Engineer: The target is a STAS domain-containing protein from Mycobacteriaceae, with this sequence: MSAFEPPLPAGTQRVFRPDPTSFELREEHHRATLSACELPPTTVLVTIHGEIDATNSMALARYIEKRIGDARKLIVDLQTVEFFAASGFAALSNINVVCARRGVRWRLLAGPHVRRLLTICDPDRELPVAKASAKYSRTRPSDRKLLVGGYH

The starting minibinder is: DEDEDEEEEEEEKLVAYMEILAGLFGFVLNFQKDEELLARMLRKVIKALINMLRKAKGKLRAKLSRKIRKLLRQLREKGYGDEFSDLFEEFEEA

The two are predicted to dock like this:
Amino acid sequence: MSAFEPPLPAGTQRVFRPDPTSFELREEHHRATLSACELPPTTVLVTIHGEIDATNSMALARYIEKRIGDARKLIVDLQTVEFFAASGFAALSNINVVCARRGVRWRLLAGPHVRRLLTICDPDRELPVAKASAKYSRTRPSDRKLLVGGYH
Amino acid sequence: DEDEDEEEEEEEKLVAYMEILAGLFGFVLNFQKDEELLARMLRKVIKALINMLRKAKGKLRAKLSRKIRKLLRQLREKGYGDEFSDLFEEFEEA
Repeated sequence: MSAFEPPLPAGTQRVFRPDPTSFELREEHHRATLSACELPPTTVLVTIHGEIDATNSMALARYIEKRIGDARKLIVDLQTVEFFAASGFAALSNINVVCARRGVRWRLLAGPHVRRLLTICDPDRELPVAKASAKYSRTRPSDRKLLVGGYH
Repeated sequence: DEDEDEEEEEEEKLVAYMEILAGLFGFVLNFQKDEELLARMLRKVIKALINMLRKAKGKLRAKLSRKIRKLLRQLREKGYGDEFSDLFEEFEEA
């Protein structure tokens, strides 16, 4: 990513994710960036950055449903979401129904903002939120524990 | 003194919960197209608010009662009055 390639929209999908194989996978909806990539053999990872509210929650649901395709597993990564309204929970509830109907196993990686909302909106824990910060299932960012390689 | 601060903080938390649940209700009522999911989610929201009402006192109880009444009125206005008549009865009993 150099200054010679403006304007890349929010998100840096080119650096660490495979390029889309056949379609554009990144979409912006108001203050949120949605992106997806395939993780062999049959997993789709959807990553969301920014804010989810009533203006973009239906777009989020449609995006995820579209990206599932023929996958057998889905991971929805909301760890960097900075704001998550109750409408976002409604969107995820739609995805839960879709996954159940299609036999897709899925997991939700929730950051602190999403977790806080879910304690209110999903007290029965119907959504498959990853437990205890599944430290091995996310990237290795520096702020959760000592950095790899002794850097810190 | 610390007890009073703790009660005030708890009341503010519950008011925030109420507003979040009311927002969920409004979004689902207006935008959810899966009728079975709509009904299930709206029922859960109203029941959660009624449970909060049963435990509430004073100003919080008054706020919850007004909010639930408003949400139930919205159900009736959208034509869901008969389908959710049990919730109207449950609210009156609370």

Analyst: All structures and binding effects here are computed estimates that no experiment has tested.

Engineer: Would a mutant with threonine in place of the binder's Ile20 outcompete the starting design for the target?

Analyst: No, it is predicted to lose by a wide margin. Ile20, in the first helix, rests against the target's Ile120, and with threonine the complex has no reliable pose. A smaller, polar side chain probably covers that hydrophobic spot poorly.

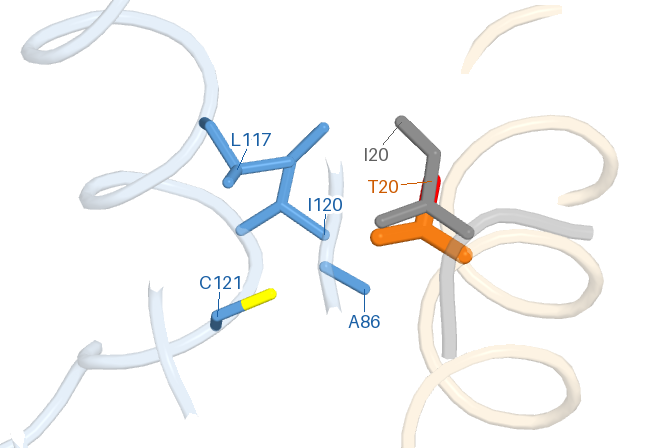
Threonine in place of Ile20 near the target's Ala86, Leu117, Ile120 and Cys121, with the old side chain gray, the new one orange and target residues blue. In every panel, a dashed line is a polar contact in that particular model; the discussion ignores those that don't recur across predictions.

Engineer: With glycine in place of Asp5 and arginine in place of Lys13, is the binder stronger or weaker?

Analyst: Neither; it is predicted to be about on par. Both positions lie in the first helix and make no lasting contact with the target before or after. The starting design stays.

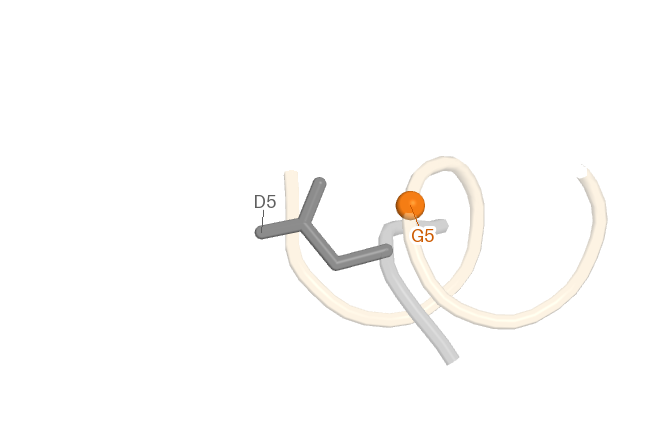
Glycine in place of Asp5, with no target residue close enough to show.

Engineer: How would phenylalanine in place of Leu24 change engagement with the target?

Analyst: It is predicted to weaken it greatly. Leu24 nestles among the target's Ala86, Phe89, Ala90 and Cys121, whereas the mutant finds no dependable pose. Phenylalanine is also hydrophobic, so the likely trouble is a rigid ring too bulky for the space.

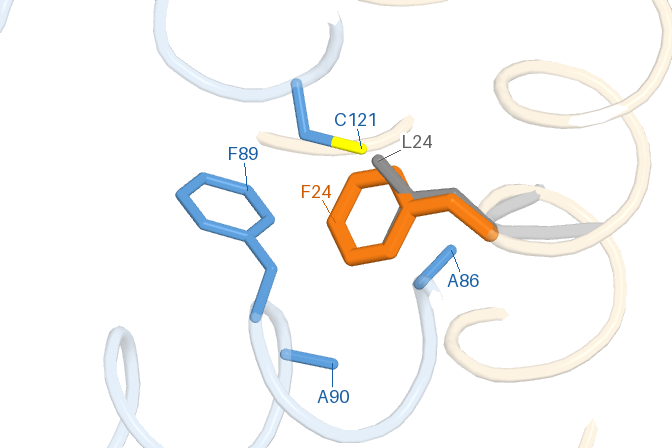
Phenylalanine in place of Leu24, laid onto the earlier pose, beside the target's Ala86, Phe89, Ala90 and Cys121.

Engineer: Suppose leucine stood in place of both Met41 and Ala48. Would this be a poorer binder?

Analyst: No, a better one by prediction. In the second helix, Met41 lies against the target's Phe89, Ala90 and Ser93, and Leu41 keeps Phe89 and Ser93. Ala48 has no steady partner, but Leu48 reaches the target's Pro123.

Elsewhere, the binder's Leu21 picks up Cys121, its Lys44 trades a salt bridge with Asp124 for one with Asp122, and its Arg40 loses Glu126. Added nonpolar contact may help, but neither swap can be credited alone. Both carry forward in the best design so far.

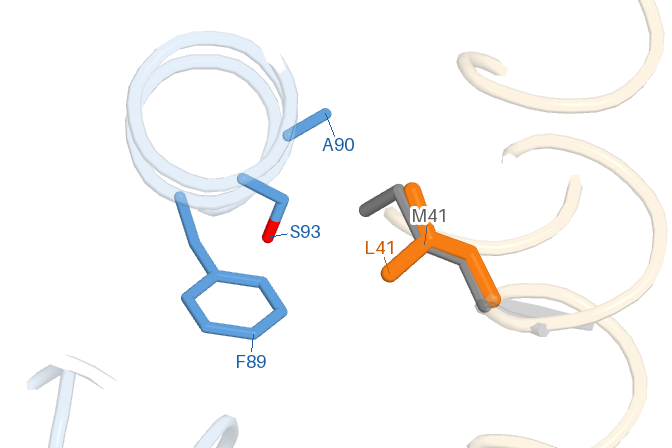
Leucine in place of Met41, with the old binder laid onto the new pose, beside the target's Phe89, Ala90 and Ser93.

Engineer: Would glutamate in place of Asp34 outcompete that design?

Analyst: No, it is expected to lose badly. Asp34, in a binder loop, just grazes the target's Val97, and glutamate holds no steady contact. The binder's Gln32 also loses its hydrogen bond to Asn94, and its Leu24 loses Cys121. The charge is the same, so the extra length may unsettle the loop.

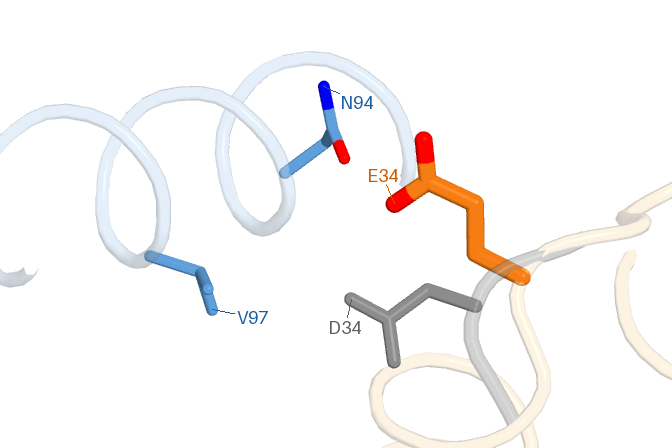
Glutamate in place of Asp34, near the target's Asn94 and Val97.

Engineer: Is a mutant with glutamine in place of Lys13 stronger or weaker than the best design so far?

Analyst: Neither, according to the prediction. Neither side chain engages the target, and the positive charge seems dispensable. Lys13 stays.

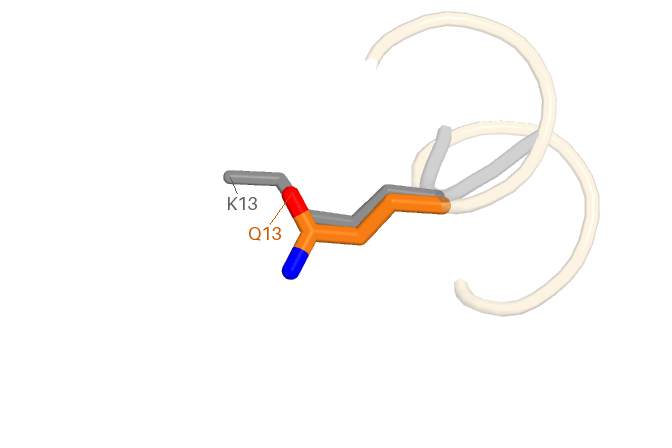
Glutamine in place of Lys13, with no target residue within drawing range.

Engineer: How would glutamate in place of Lys44 change engagement?

Analyst: It weakens predicted engagement severely. Lys44 lays its chain against the target's Phe89 and forms salt bridges with Asp122 and Glu126. With glutamate, no trustworthy pose emerges, plausibly because a negative charge now faces an acidic loop.

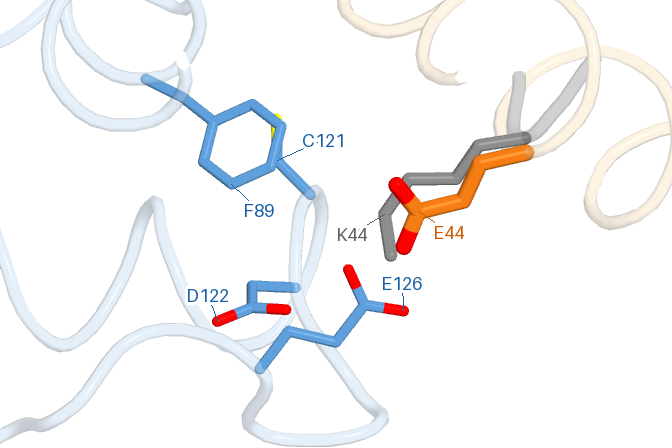
Glutamate in place of Lys44, laid onto the earlier pose, near the target's Phe89, Cys121, Asp122 and Glu126.

Engineer: Suppose methionine were in place of Lys13. Would the binder become poorer?

Analyst: Yes, far poorer in the prediction. The pose shifts, although neither lysine nor methionine has a lasting target contact. Arginine and glutamine are tolerated, so the position may prefer a polar residue, but the contacts don't explain the drop.

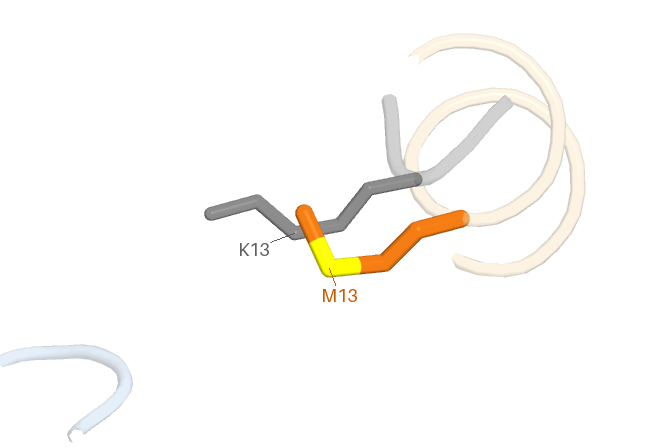
Methionine in place of Lys13, with no target residue near enough to draw.

Engineer: Would glycine in place of Asp82 outcompete the best design so far?

Analyst: Plausibly not; the predictions look evenly matched. This position in the binder's fourth helix has no steady hold on the target with either residue. The swap is not kept.

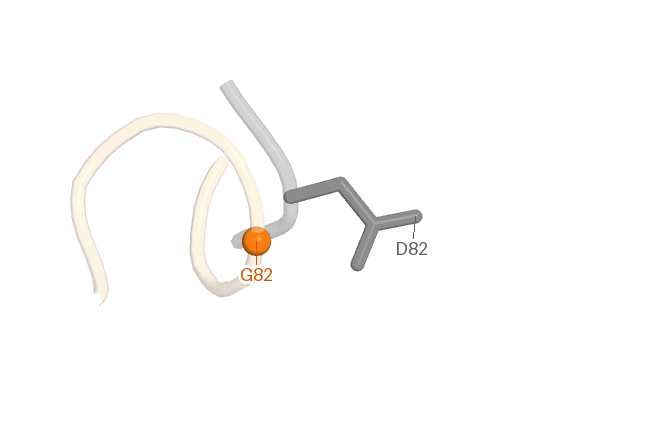
Glycine in place of Asp82, with no target residue close enough to appear.

Engineer: Is the binder stronger or weaker with glutamate in place of Gly23?

Analyst: Stronger, as predicted. Gly23 makes no stable contact, while Glu23 leans on the target's Ala86. Glutamate's methylene groups can supply such packing, and it suits a helix better than glycine, so it may also steady the first helix. This swap joins the two leucines in the best design so far.

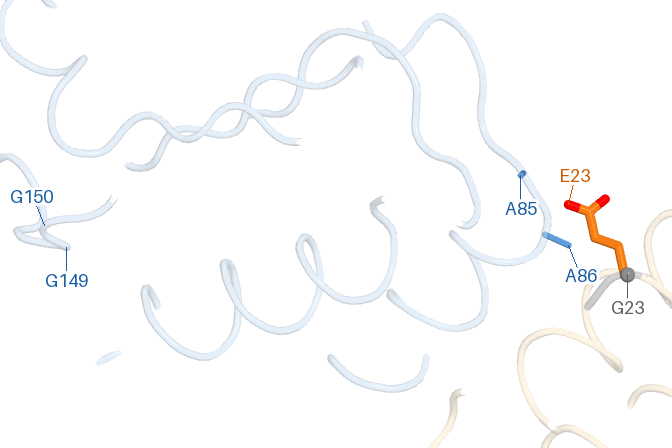
Glutamate in place of Gly23, near the target's Ala85, Ala86, Gly149 and Gly150.

Engineer: How would glutamine in place of Lys33 change engagement?

Analyst: It leaves modeled engagement about unchanged. Although it sits in the loop beside the binder's Gln32, neither residue at this position settles against the target. Lys33 stays.

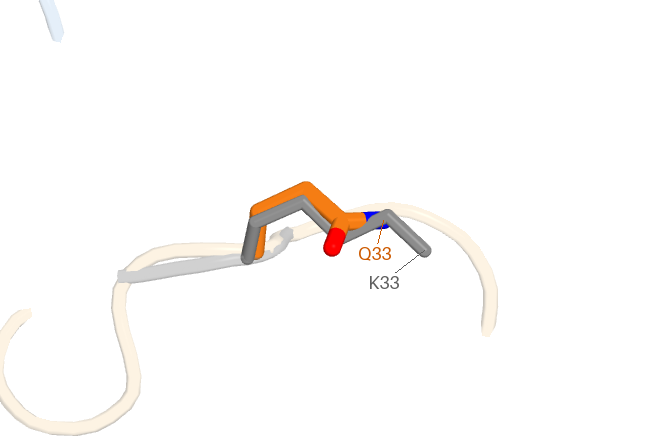
Glutamine in place of Lys33, with no target residue nearby to show.

Engineer: Suppose arginine were in place of Asn51. Would that make a poorer binder?

Analyst: No, it is predicted to be about as good as before. Asn51, in the second helix, has no regular partner, and arginine forms a salt bridge with the target's Asp124. An exposed ion pair may barely repay the cost of displacing water and restraining a long side chain. The swap is left behind.

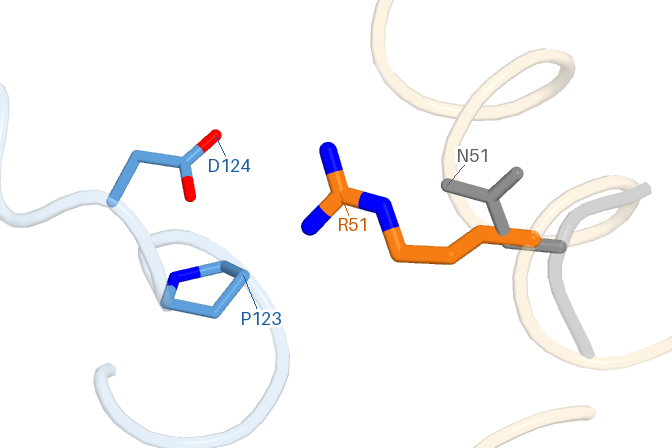
Arginine in place of Asn51, near the target's Pro123 and Asp124.

Engineer: Would leucine in place of Glu2, with tyrosine in place of Asp34, outcompete the best design so far?

Analyst: No, it is predicted to fall far behind. Position 2 has no steady target contact either way. In the best design so far, Asp34 forms a salt bridge with the target's Arg101; tyrosine gives that up and lies against Asn94. The binder's Gln32 loses its hydrogen bond to Asn94, and its Leu37 loses Val97. That suggests the ring disrupts the loop's fit, though the swaps aren't separated.

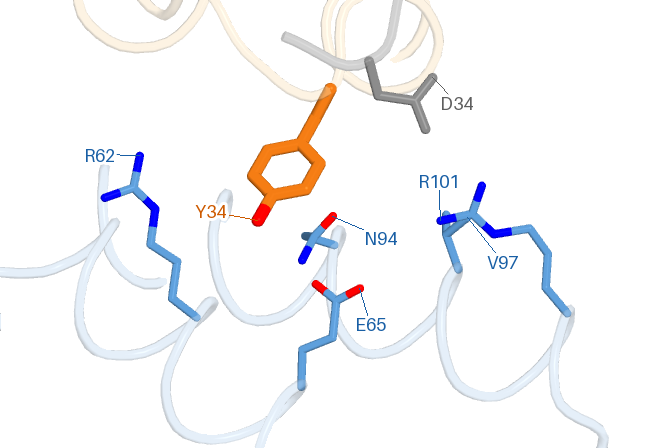
Tyrosine in place of Asp34, near the target's Arg62, Glu65, Asn94, Val97 and Arg101.

Engineer: With asparagine in place of Phe31 and arginine in place of Asn51, is the mutant stronger or weaker?

Analyst: Neither; the predictions are about level. Phe31 only brushes the target's Met58, as does asparagine, so the ring seems to add little. Arg51 merely skims the target's Asp124 here, suggesting its salt bridge is fragile. Neither swap is kept.

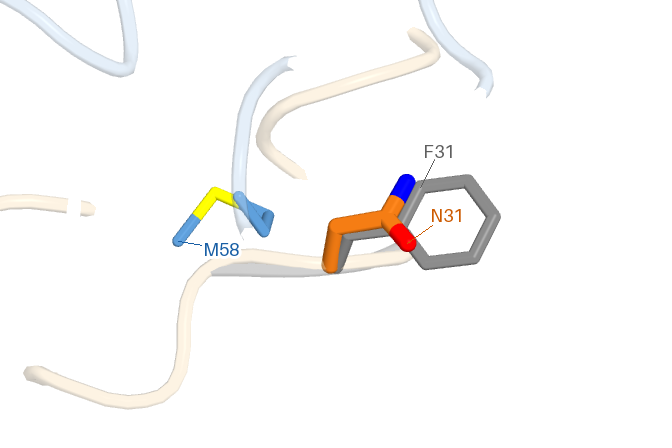
Asparagine in place of Phe31, beside the target's Met58.

Engineer: How would glutamate in place of Ala16, together with tyrosine in place of Asp34, change engagement?

Analyst: It weakens it sharply in the prediction. Ala16 has no steady target contact to lose, while tyrosine removes the charge that pairs with the target's Arg101. The mutant has no credible pose, so I can't describe new contacts or divide the blame.

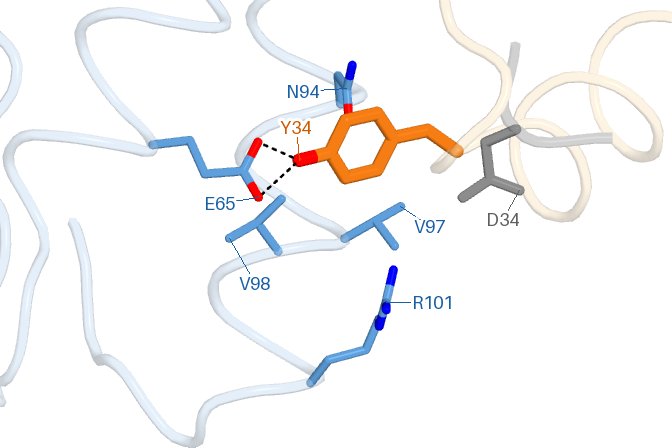
Tyrosine in place of Asp34, near the target's Glu65, Asn94, Val97, Val98 and Arg101.

Engineer: Suppose aspartate were in place of Tyr17, with tyrosine in place of Asp34. Would the binder be poorer?

Analyst: Yes, it is expected to be much poorer. Asp17 still touches the target's Ile120, but a small charged group is probably a poor substitute for a ring there. Tyr34 hydrogen-bonds to the target's Glu65 and rests on Asn94 and Arg101, without the salt bridge.

The binder's Ile20 gains Leu117 and its Leu41 gains Ala90, yet its Gln32 again loses the bond to Asn94. The new contacts apparently don't compensate, and either swap could contribute to the loss.

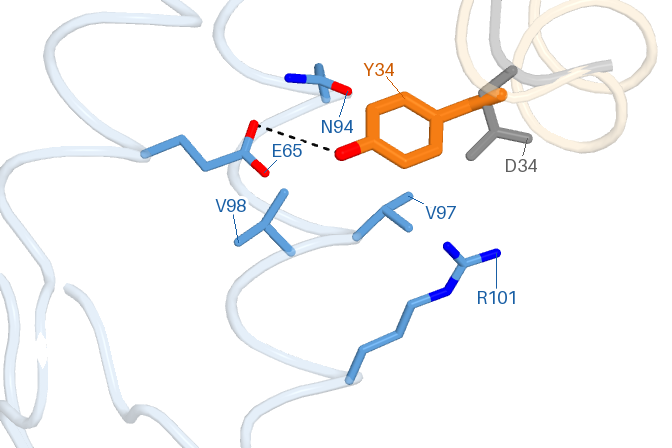
Tyrosine in place of Asp34, with the target's Glu65, Asn94, Val97, Val98 and Arg101 around it.

Engineer: Which design comes out best overall?

Analyst: The one with glutamate in place of Gly23 and leucine in place of Met41 and Ala48. It is predicted to bind far better than the start, with a confidently modeled interface. Its sequence is: DEDEDEEEEEEEKLVAYMEILAELFGFVLNFQKDEELLARLLRKVIKLLINMLRKAKGKLRAKLSRKIRKLLRQLREKGYGDEFSDLFEEFEEA

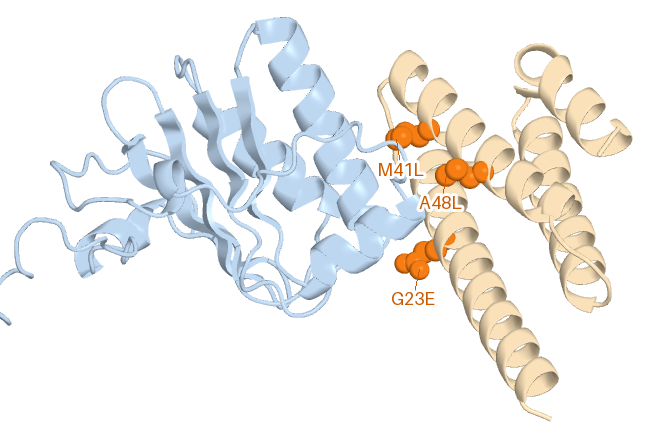
The whole final complex, with the target pale blue, the binder pale orange and side chains that differ from the start as orange spheres.

Engineer: What does this target want from a binder?

Analyst: The predictions favor a closely fitted hydrophobic face. On the binder's first helix, Tyr17, Ile20 and Leu21 cover the target's Ile120, Leu24 fits among Ala86, Phe89, Ala90 and Cys121, and Phe27 meets Ala54, Met58, Ser87 and Ala90. Glutamate at binder position 23 adds contact with Ala86. On the second helix, Leu37 meets Ser93, Asn94 and Val97, while Leu41 and Leu48, favored as a pair, rest on Ser93 and Pro123.

Around that face, they favor specific polar partners: the binder's positive Lys44 for the target's Asp122 and Glu126, its short, acidic Asp34 for Arg101, and its Gln32 for a hydrogen bond to Asn94.

They disfavor a small polar residue at binder position 20, an aromatic ring at 24, a negative charge at 44, and methionine at 13. At 34, glutamate fares badly, as does every mutant carrying tyrosine. An extra contact alone, like the salt bridge from Arg51, need not improve predicted binding.